# Tuning a helical minibinder against a Wenxinia marina lysozyme inhibitor

The starting design was a 75-residue helical minibinder set against the β-strands of its target, the membrane-bound lysozyme inhibitor of c-type lysozyme from Wenxinia marina. All structures and binding effects described here were predicted by computer, not measured.

Target sequence: MMPRIMVTGAACLAATAAAADADMRRIDYTCDRGALIEAAYFDVDGEPEAVALTLEGRLIGLFAENTGAQVRYGWPSDGSNYVWLIEGGAAQLLWSNGAEQSESVLLQECLPE

Starting binder: MSAEEALEKIRELLPNMSPEAREFAEEVLENAESYDIEDPEDEEQLIFFGAAIIFAAGGPGYSEEALKFLREIRQ

The two are predicted to dock like this:
Amino acid sequence: MMPRIMVTGAACLAATAAAADADMRRIDYTCDRGALIEAAYFDVDGEPEAVALTLEGRLIGLFAENTGAQVRYGWPSDGSNYVWLIEGGAAQLLWSNGAEQSESVLLQECLPE
Amino acid sequence: MSAEEALEKIRELLPNMSPEAREFAEEVLENAESYDIEDPEDEEQLIFFGAAIIFAAGGPGYSEEALKFLREIRQ
């Protein structure tokens, strides 16, 4: 009769709650008509979480709403808000009308400097 | 956390931030003077900026708390 050694290594479930890794990076953009936008991006574990834009001398904060080939930042409300949309390294600033579910382009062809 | 608490924490952390984070934090502190704390949308934005900076600059213990605040604004 061979006793089986149960290796109950008490792997304490040290829930290594991986502390979320925060990263901040800044990108300045020049848009059509020479308009300038300064962006600060905040990523969590390598994924978009939020952005802060300087817009006409005021900071506007937005949350990432989706990711992939196109990244969209908006504000979680059913009102009207700015949208920052990035695809292929170029960005657009939109105005989202929540009531009509329509969006107007405010600035486009925003390219990193 | 309140907008005032967020701004005070930013000032506390400012000397030890990376140059990139410090530059952004200084912009937030400068722009905060134009916000109306009595306007709920302005207060939410200031808390957003405070939490984001504390999250990015604050070290491990602060990062978890700040991320929690940042995500609570979303709800």
């Amino acid at each position: 009769m061979m006793p089986r050694i149960m290796v109950t290594g008490a792997a304490c479930l040290a829930a290594t709650a991986a502390a979320a890794d925060a990263d901040m990076r800044r990108i300045d953009y020049t848009c059509d008509r020479g308009a300038l936008i300064e962006a600060a991006y905040f990523d969590v574990d390598g994924e978009p979480e939020a952005v802060a834009l300087t817009l006409e001398g005021r900071l506007i904060g937005l949350f990432a709403e989706n990711t992939g080939a196109q990244v969209r930042y908006g504000w979680p409300s059913d009102g009207s808000n700015y949208v920052w949309l990035i695809e292929g390294g170029a960005a657009q600033l939109l105005w989202s009308n929540g009531a009509e579910q329509s969006e107007s382009v405010l600035l486009q062809e925003c390219l990193p400097e | 956390m309140s907008a005032e608490e967020a701004l005070e924490k930013i000032r506390e952390l400012l000397p030890n931030m990376s140059p990139e984070a410090r530059e952004f934090a200084e912009e937030v502190l400068e722009n905060a003077e134009s916000y109306d704390i009595e306007d709920p949308e302005d207060e939410e934005q200031l808390i957003f900026f405070g939490a984001a900076i504390i999250f990015a600059a604050g070290g491990p213990g602060y990062s978890e708390e700040a991320l929690k605040f940042l995500r609570e604004i979303r709800q």

Helix 3 of the binder lay at the centre, with F48 against target A50, G61, L62, F63 and W75, F49 against target A52 and L59 through G61, and Q45 hydrogen-bonded to the backbone of target G61. On one flank, helix 2 set F24 among target M24, A40, F42 and A52 and offered acidic side chains to target R26. On the other, helix 4 covered target F63, while its R71 and R74 paired with target E49. A script chose the mutations, and each trial was built on and compared with the best design so far, the current lead.

## Trial 1: E to A at position 64, R to K at position 74

Predicted affinity was essentially unchanged, and the starting design remained the current lead. Binder E64 had only grazed target A19, so alanine gave up little. Binder K74 kept the salt bridge to target E49 and the contact with F63, losing a hydrogen bond to the A64 backbone but reaching P76. Either long, positive side chain seemed to serve.

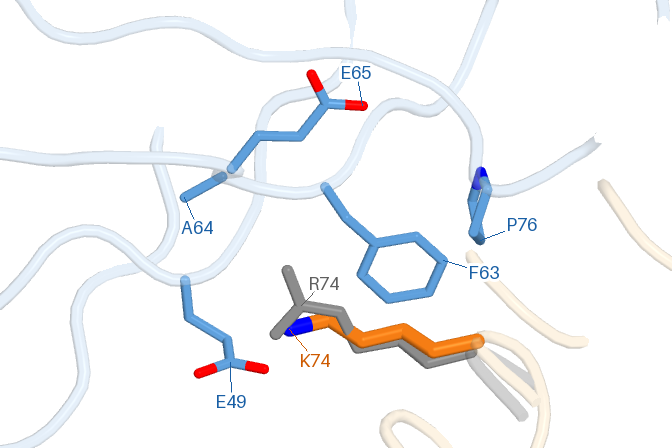
R to K at binder position 74, with the old side chain gray, the new one orange, and target residues including E49, F63 and P76 blue. Here and below, any dashes link polar atoms that lie close in one sampled model; only those that persist from model to model count as bonds in the text.

## Trial 2: A to S at position 52, A to V at position 56

The modelled interaction got stronger, and this pair became the current lead. Both binder alanines had rested on target F42, and both replacements stayed there. V56 also reached target M24, so its extra methyl groups plausibly covered more hydrophobic surface, though the serine's share cannot be separated out.

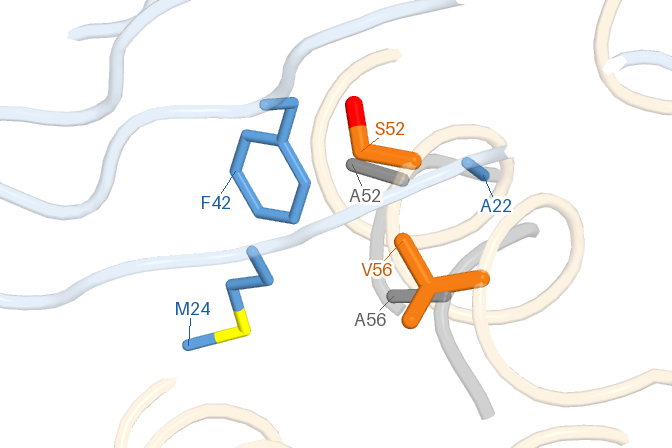
A to V at position 56 and A to S at position 52, beside target A22, M24 and F42.

## Trial 3: N to E at position 31, F to L at position 48, F to L at position 55

This variant came out ahead in the prediction, and all three mutations were carried forward. Binder E31 kept target L59, adding a hydrogen bond to its backbone and contact with R58, while binder D42 lost its salt bridge to that arginine.

Both leucines touched less than the rings they replaced: L48 left target A50 and V51, and L55 left target V44. Binder Q45 now pressed against target G61 and binder V56 against target D23, so smaller side chains may have let helix 3 settle closer.

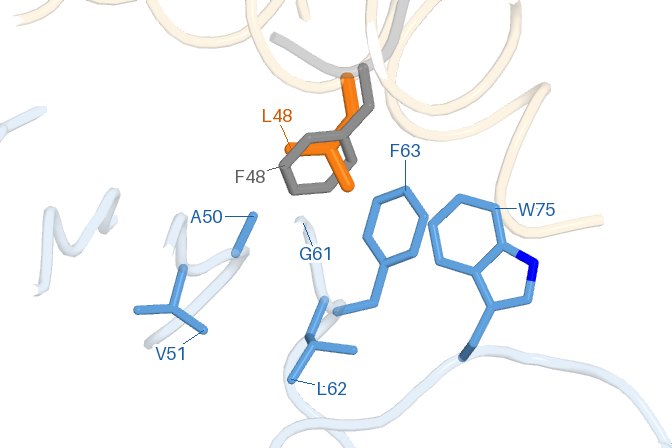
F to L at position 48, among target A50, G61, L62, F63 and W75.

## Trial 4: E to A at position 20, L to Y at position 55

The design ranked lower than the current lead. Binder E20 had lain along target R26 and hydrogen-bonded to its backbone, which alanine's side chain could not do. Binder Y55 traded target A22 for V44, and binder E31 lost its backbone hydrogen bond. The shortened side chain or the added ring could each have contributed.

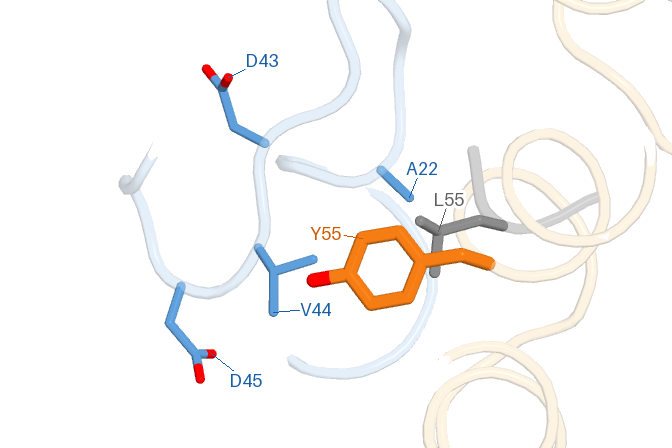
L to Y at position 55, near target A22 and V44.

## Trial 5: V to A at position 28, E to L at position 44, L to R at position 48

Predicted affinity was far lower, and no reliable bound arrangement emerged. In the current lead, binder V28 had brushed target L59, E44 had leaned on target W75, and L48 had occupied the patch formed by target G61, L62, F63 and W75. Putting a charge into that nonpolar patch was the likeliest problem.

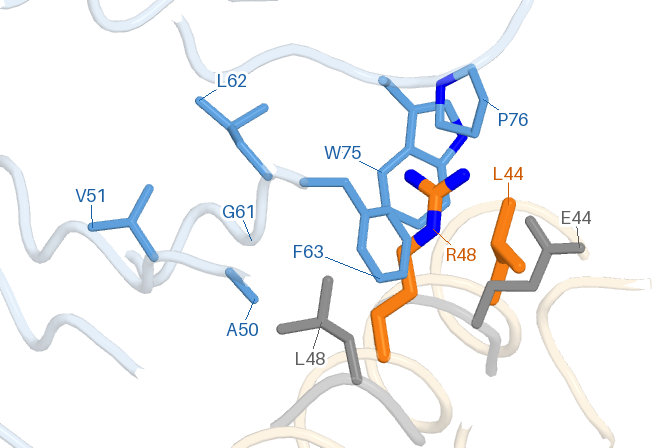
L to R at position 48 and E to L at position 44, laid onto the earlier design's pose near target F63 and W75.

## Trial 6: E to S at position 23, L to N at position 67, I to F at position 73

Here the modelled interaction got weaker. Binder S23 replaced a salt bridge to target R26 with a hydrogen bond, and N67 lost the leucine's contacts with target V44 and E49. Binder F73 found the same partners as isoleucine, target F63 and W75. Binder R71 also came away from target E49, so both flanks apparently loosened.

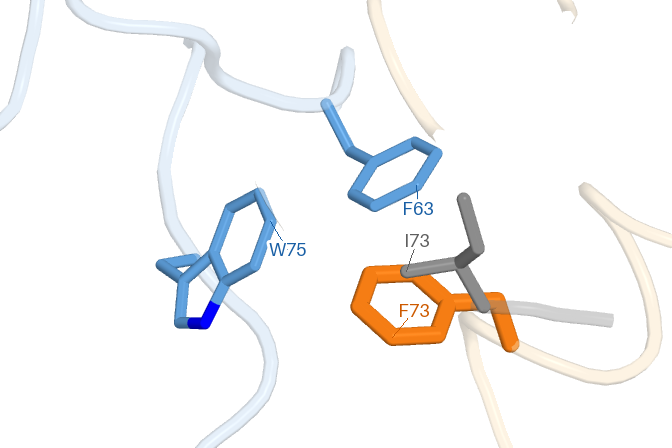
I to F at position 73, against target F63 and W75.

## Trial 7: Q to D at position 45, F to K at position 49

The variant fell far behind in the prediction and could not be placed with confidence. Binder F49 had covered target A52 and L59 through G61, with Q45 bonded to the G61 backbone. Lysine presumably brought charge to a surface suited to a ring, while aspartate is shorter than glutamine and lacks its hydrogen-bond donor.

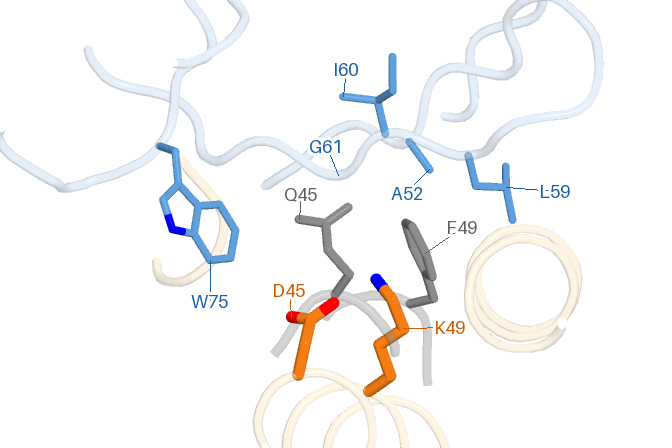
F to K at position 49 and Q to D at position 45, laid onto the earlier design's pose beside target A52 and L59 through G61.

## Trial 8: E to A at position 44, L to W at position 48, L to Q at position 70

This design was expected to be a much weaker binder. Binder A44 still met target W75, and Q70 kept target F63 but lost E49. Binder W48 spread further than leucine, reaching target F42 and A50 through A52, yet binder Q45 and E31 lost contacts along the neighbouring strand. The large indole may have propped the interface open.

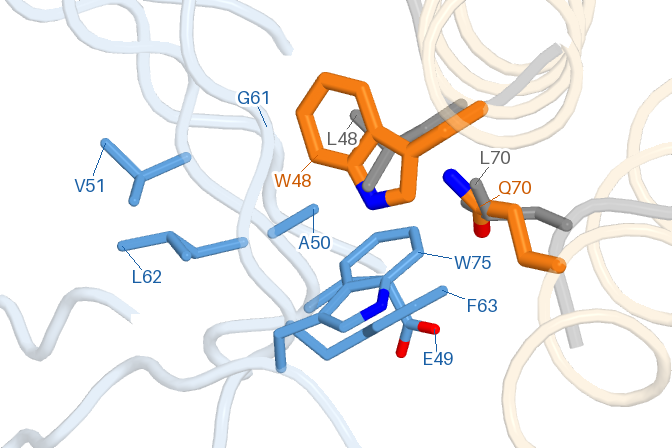
L to W at position 48 and L to Q at position 70, near target E49, A50, F63 and W75.

## Trial 9: E to K at position 31, F to W at position 49

The pair ranked far lower. Binder K31 stayed near target R58 and L59 and reached G57, but lost the backbone hydrogen bond and brought a positive charge near the arginine. Binder W49 held only target L59, leaving A52, I60 and G61. The bigger ring apparently could not sit where phenylalanine had.

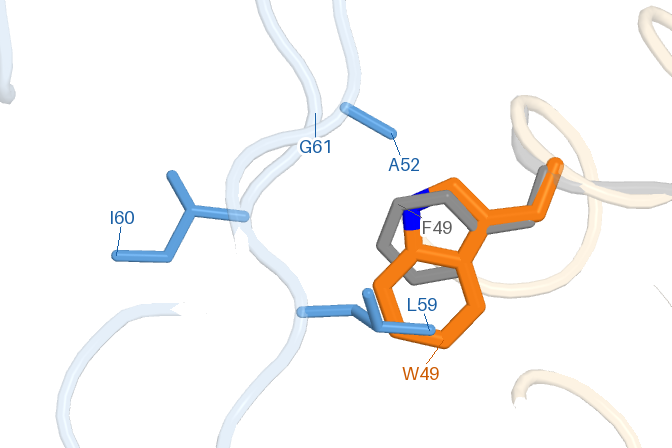
F to W at position 49, beside target A52, L59, I60 and G61.

## Trial 10: E to F at position 20, F to Y at position 49, R to Y at position 74

Predicted affinity dropped steeply, with no trustworthy model of the complex. The mutations removed the glutamate that bonded to the backbone of target R26, added a hydroxyl to the ring over target A52, and took away a charge partner of target E49. Any of these could have mattered.

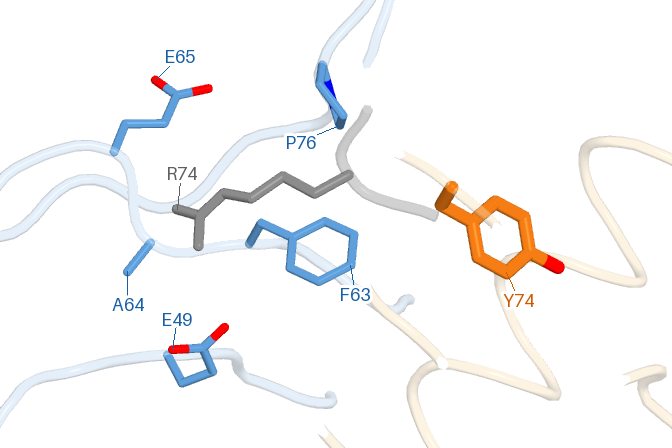
R to Y at position 74, laid onto the earlier design's pose near target E49, F63, A64 and P76.

## Trial 11: E to S at position 20, E to R at position 31, R to P at position 74

The modelled interaction became much weaker. Binder S20 scarcely reached target R26, and R31 swapped its bond to the target L59 backbone for one to T54. Binder P74 retained target F63 but lost the E49 salt bridge, the A64 backbone bond and P76. Proline may also have disturbed the end of helix 4.

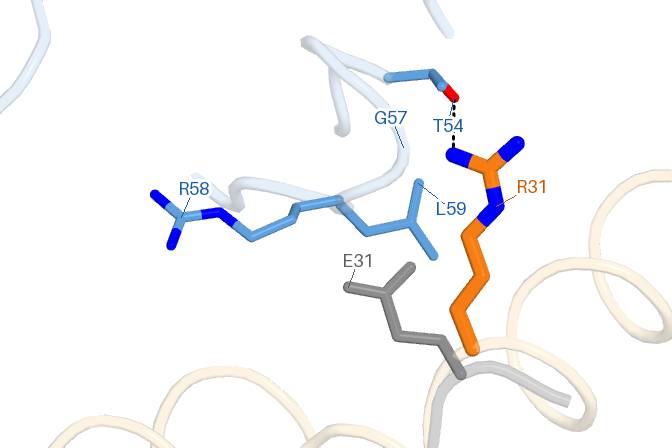
E to R at position 31, near target T54, R58 and L59.

## Trial 12: Q to I at position 45, F to W at position 49, I to G at position 73

These mutations came out far behind in the prediction, leaving the binder's placement uncertain. Isoleucine could not supply glutamine's hydrogen bond to target G61, and glycine removed the side chain covering target F63 and W75. Tryptophan at binder position 49 again accompanied a large loss, consistent with limited room there.

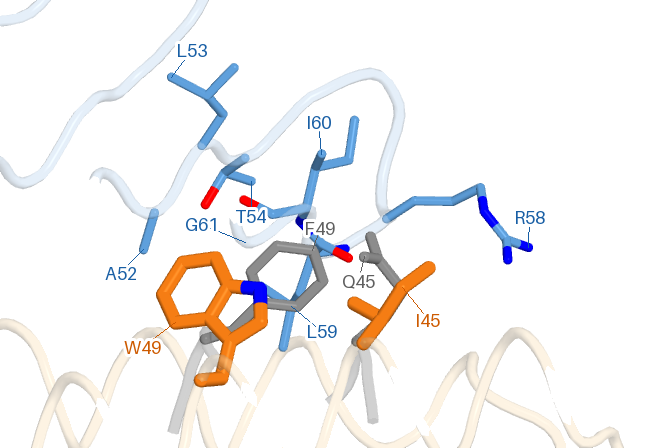
F to W at position 49 and Q to I at position 45, near target A52 and L59 through G61.

## Trial 13: E to Y at position 20, F to M at position 24, Q to S at position 45

A much weaker binder was expected, and no dependable pose was found. Binder F24 had sat among target M24, A40, F42 and A52, where flexible methionine may have fitted less well. The side chains that bonded to the backbones of target R26 and G61 were replaced too, so the cause remained open.

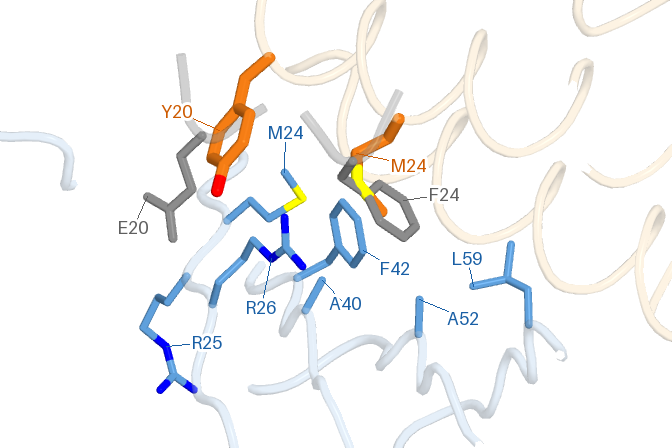
F to M at position 24 and E to Y at position 20, near target M24, R26, A40, F42 and A52.

## Trial 14: L to I at position 48, F to I at position 49, L to I at position 70

The isoleucine variant ranked lower. Each new side chain lost a partner: binder I48 left target L62, I49 left target I60, and I70 left target E49. All stayed hydrophobic, which suggests that shape mattered too, since isoleucine branches close to the backbone and fills space differently.

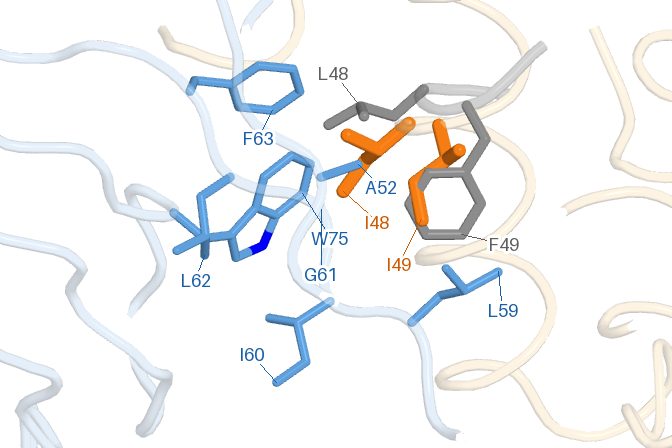
L to I at position 48 and F to I at position 49, against target A52, L59 through F63, and W75.

## Trial 15: Q to T at position 45, L to H at position 70

Predicted affinity was much lower. Binder T45 hardly reached target G61 and lost the backbone hydrogen bond. Binder H70 gained a hydrogen bond to target E49 but left F63. The new polar contact seemingly could not repay those losses.

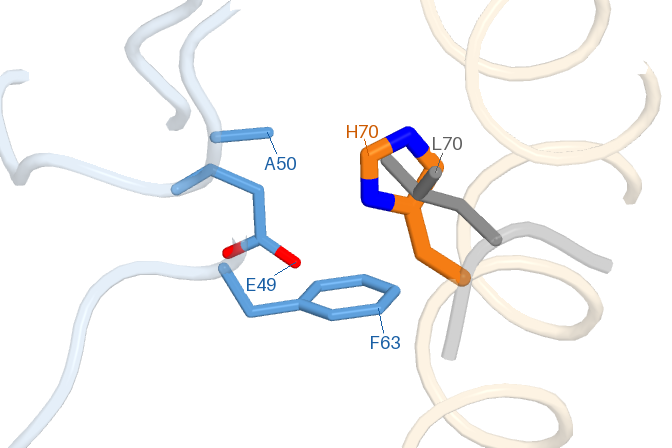
L to H at position 70, beside target E49, A50 and F63.

## Trial 16: E to D at position 31, Q to M at position 45, R to H at position 71

This combination came out behind in the prediction. Binder D31 kept only side-on contact with target L59, and H71 lost the salt bridge to target E49. Binder M45 was long enough to lie against target I60 and G61 but lost glutamine's hydrogen bond. Each mutation thus gave up a polar interaction, a plausible source of the decline.

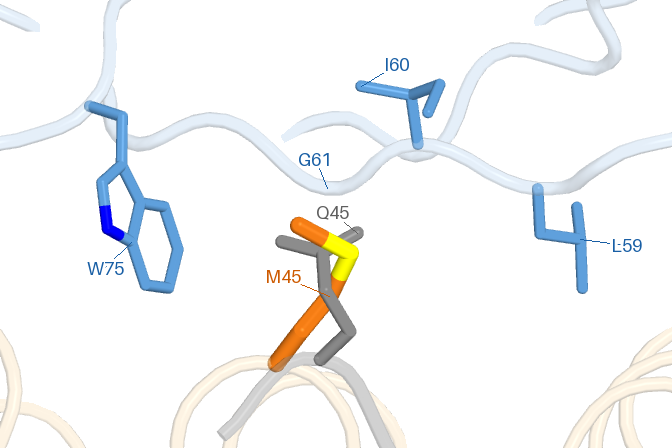
Q to M at position 45, near target I60, G61 and W75.

## Trial 17: A to L at position 21, Y to F at position 35

Predicted affinity was higher, and the variant became the current lead. Binder A21 had only grazed target M24, whereas leucine rested against it, as did binder E20. Position 35 remained marginal to target L59. Better burial of the methionine is the simplest reading, though leucine was not tried alone. Binder E23 lost its salt bridge to target R26 and binder E31 its backbone hydrogen bond, so neither seemed essential.

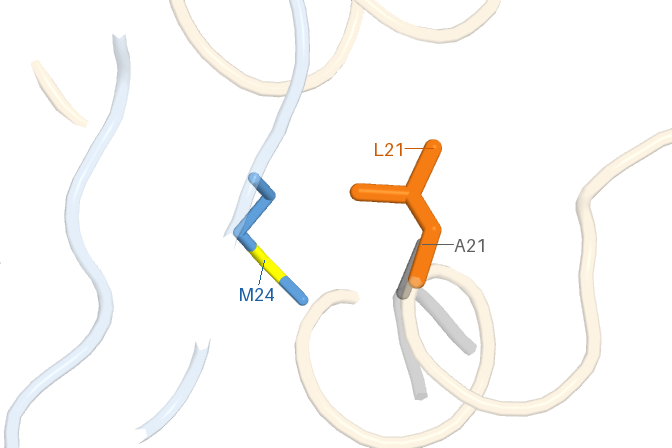
A to L at position 21, against target M24.

## Trial 18: E to A at position 44, Y to E at position 62, S to K at position 63

The modelled interaction got stronger, and all three mutations were kept. Binder A44 stayed on target W75, and position 62 had no lasting target contact before or after. Binder K63 reached target A19, where serine had merely brushed A20. Binder L70 regained target E49, while binder L48 lost target W75. These small shifts do not clearly explain the gain.

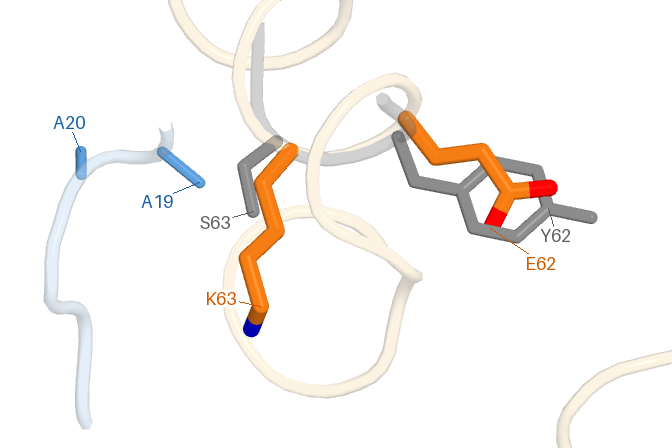
S to K at position 63 and Y to E at position 62, near target A19 and A20.

## What this target wants from a binder

The best design came from trial 18 and combined the mutations of trials 2, 3, 17 and 18. It ranked far higher than the start, with a confidently predicted interface.

Final binder: MSAEEALEKIRELLPNMSPELREFAEEVLEEAESFDIEDPEDEAQLILFGASIILVAGGPGEKEEALKFLREIRQ

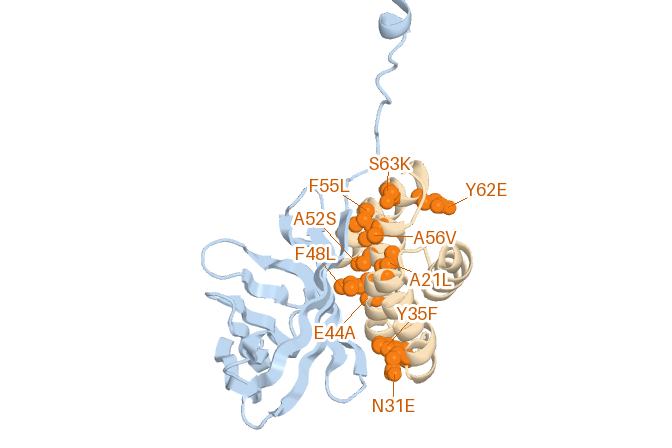
The whole final complex, with the target pale blue, the binder pale orange and the side chains that differ from the start as orange spheres.

Because mutations came in groups, the preferences at single positions are inferences. At the centre, the predictions favored binder F49 over target A52 and L59 through G61, L48 beside target F63, and Q45 bonded to the target G61 backbone. Every variant replacing F49 or Q45 ranked lower, as did those with arginine, tryptophan or isoleucine at position 48.

Around target A22, M24 and F42, they favored nonpolar coverage from binder L21, F24, L55 and V56, with a small residue at position 52 and E20 alongside target R26. On helix 4, they favored hydrophobic L67, L70 and I73 over target V44 and F63, and long positive side chains at positions 71 and 74 facing target E49.

The predictions argued against charges or oversized rings in the hydrophobic centre, and against shortening the side chains that reach the target's backbone. Touching more of the target did not by itself bring higher predicted affinity.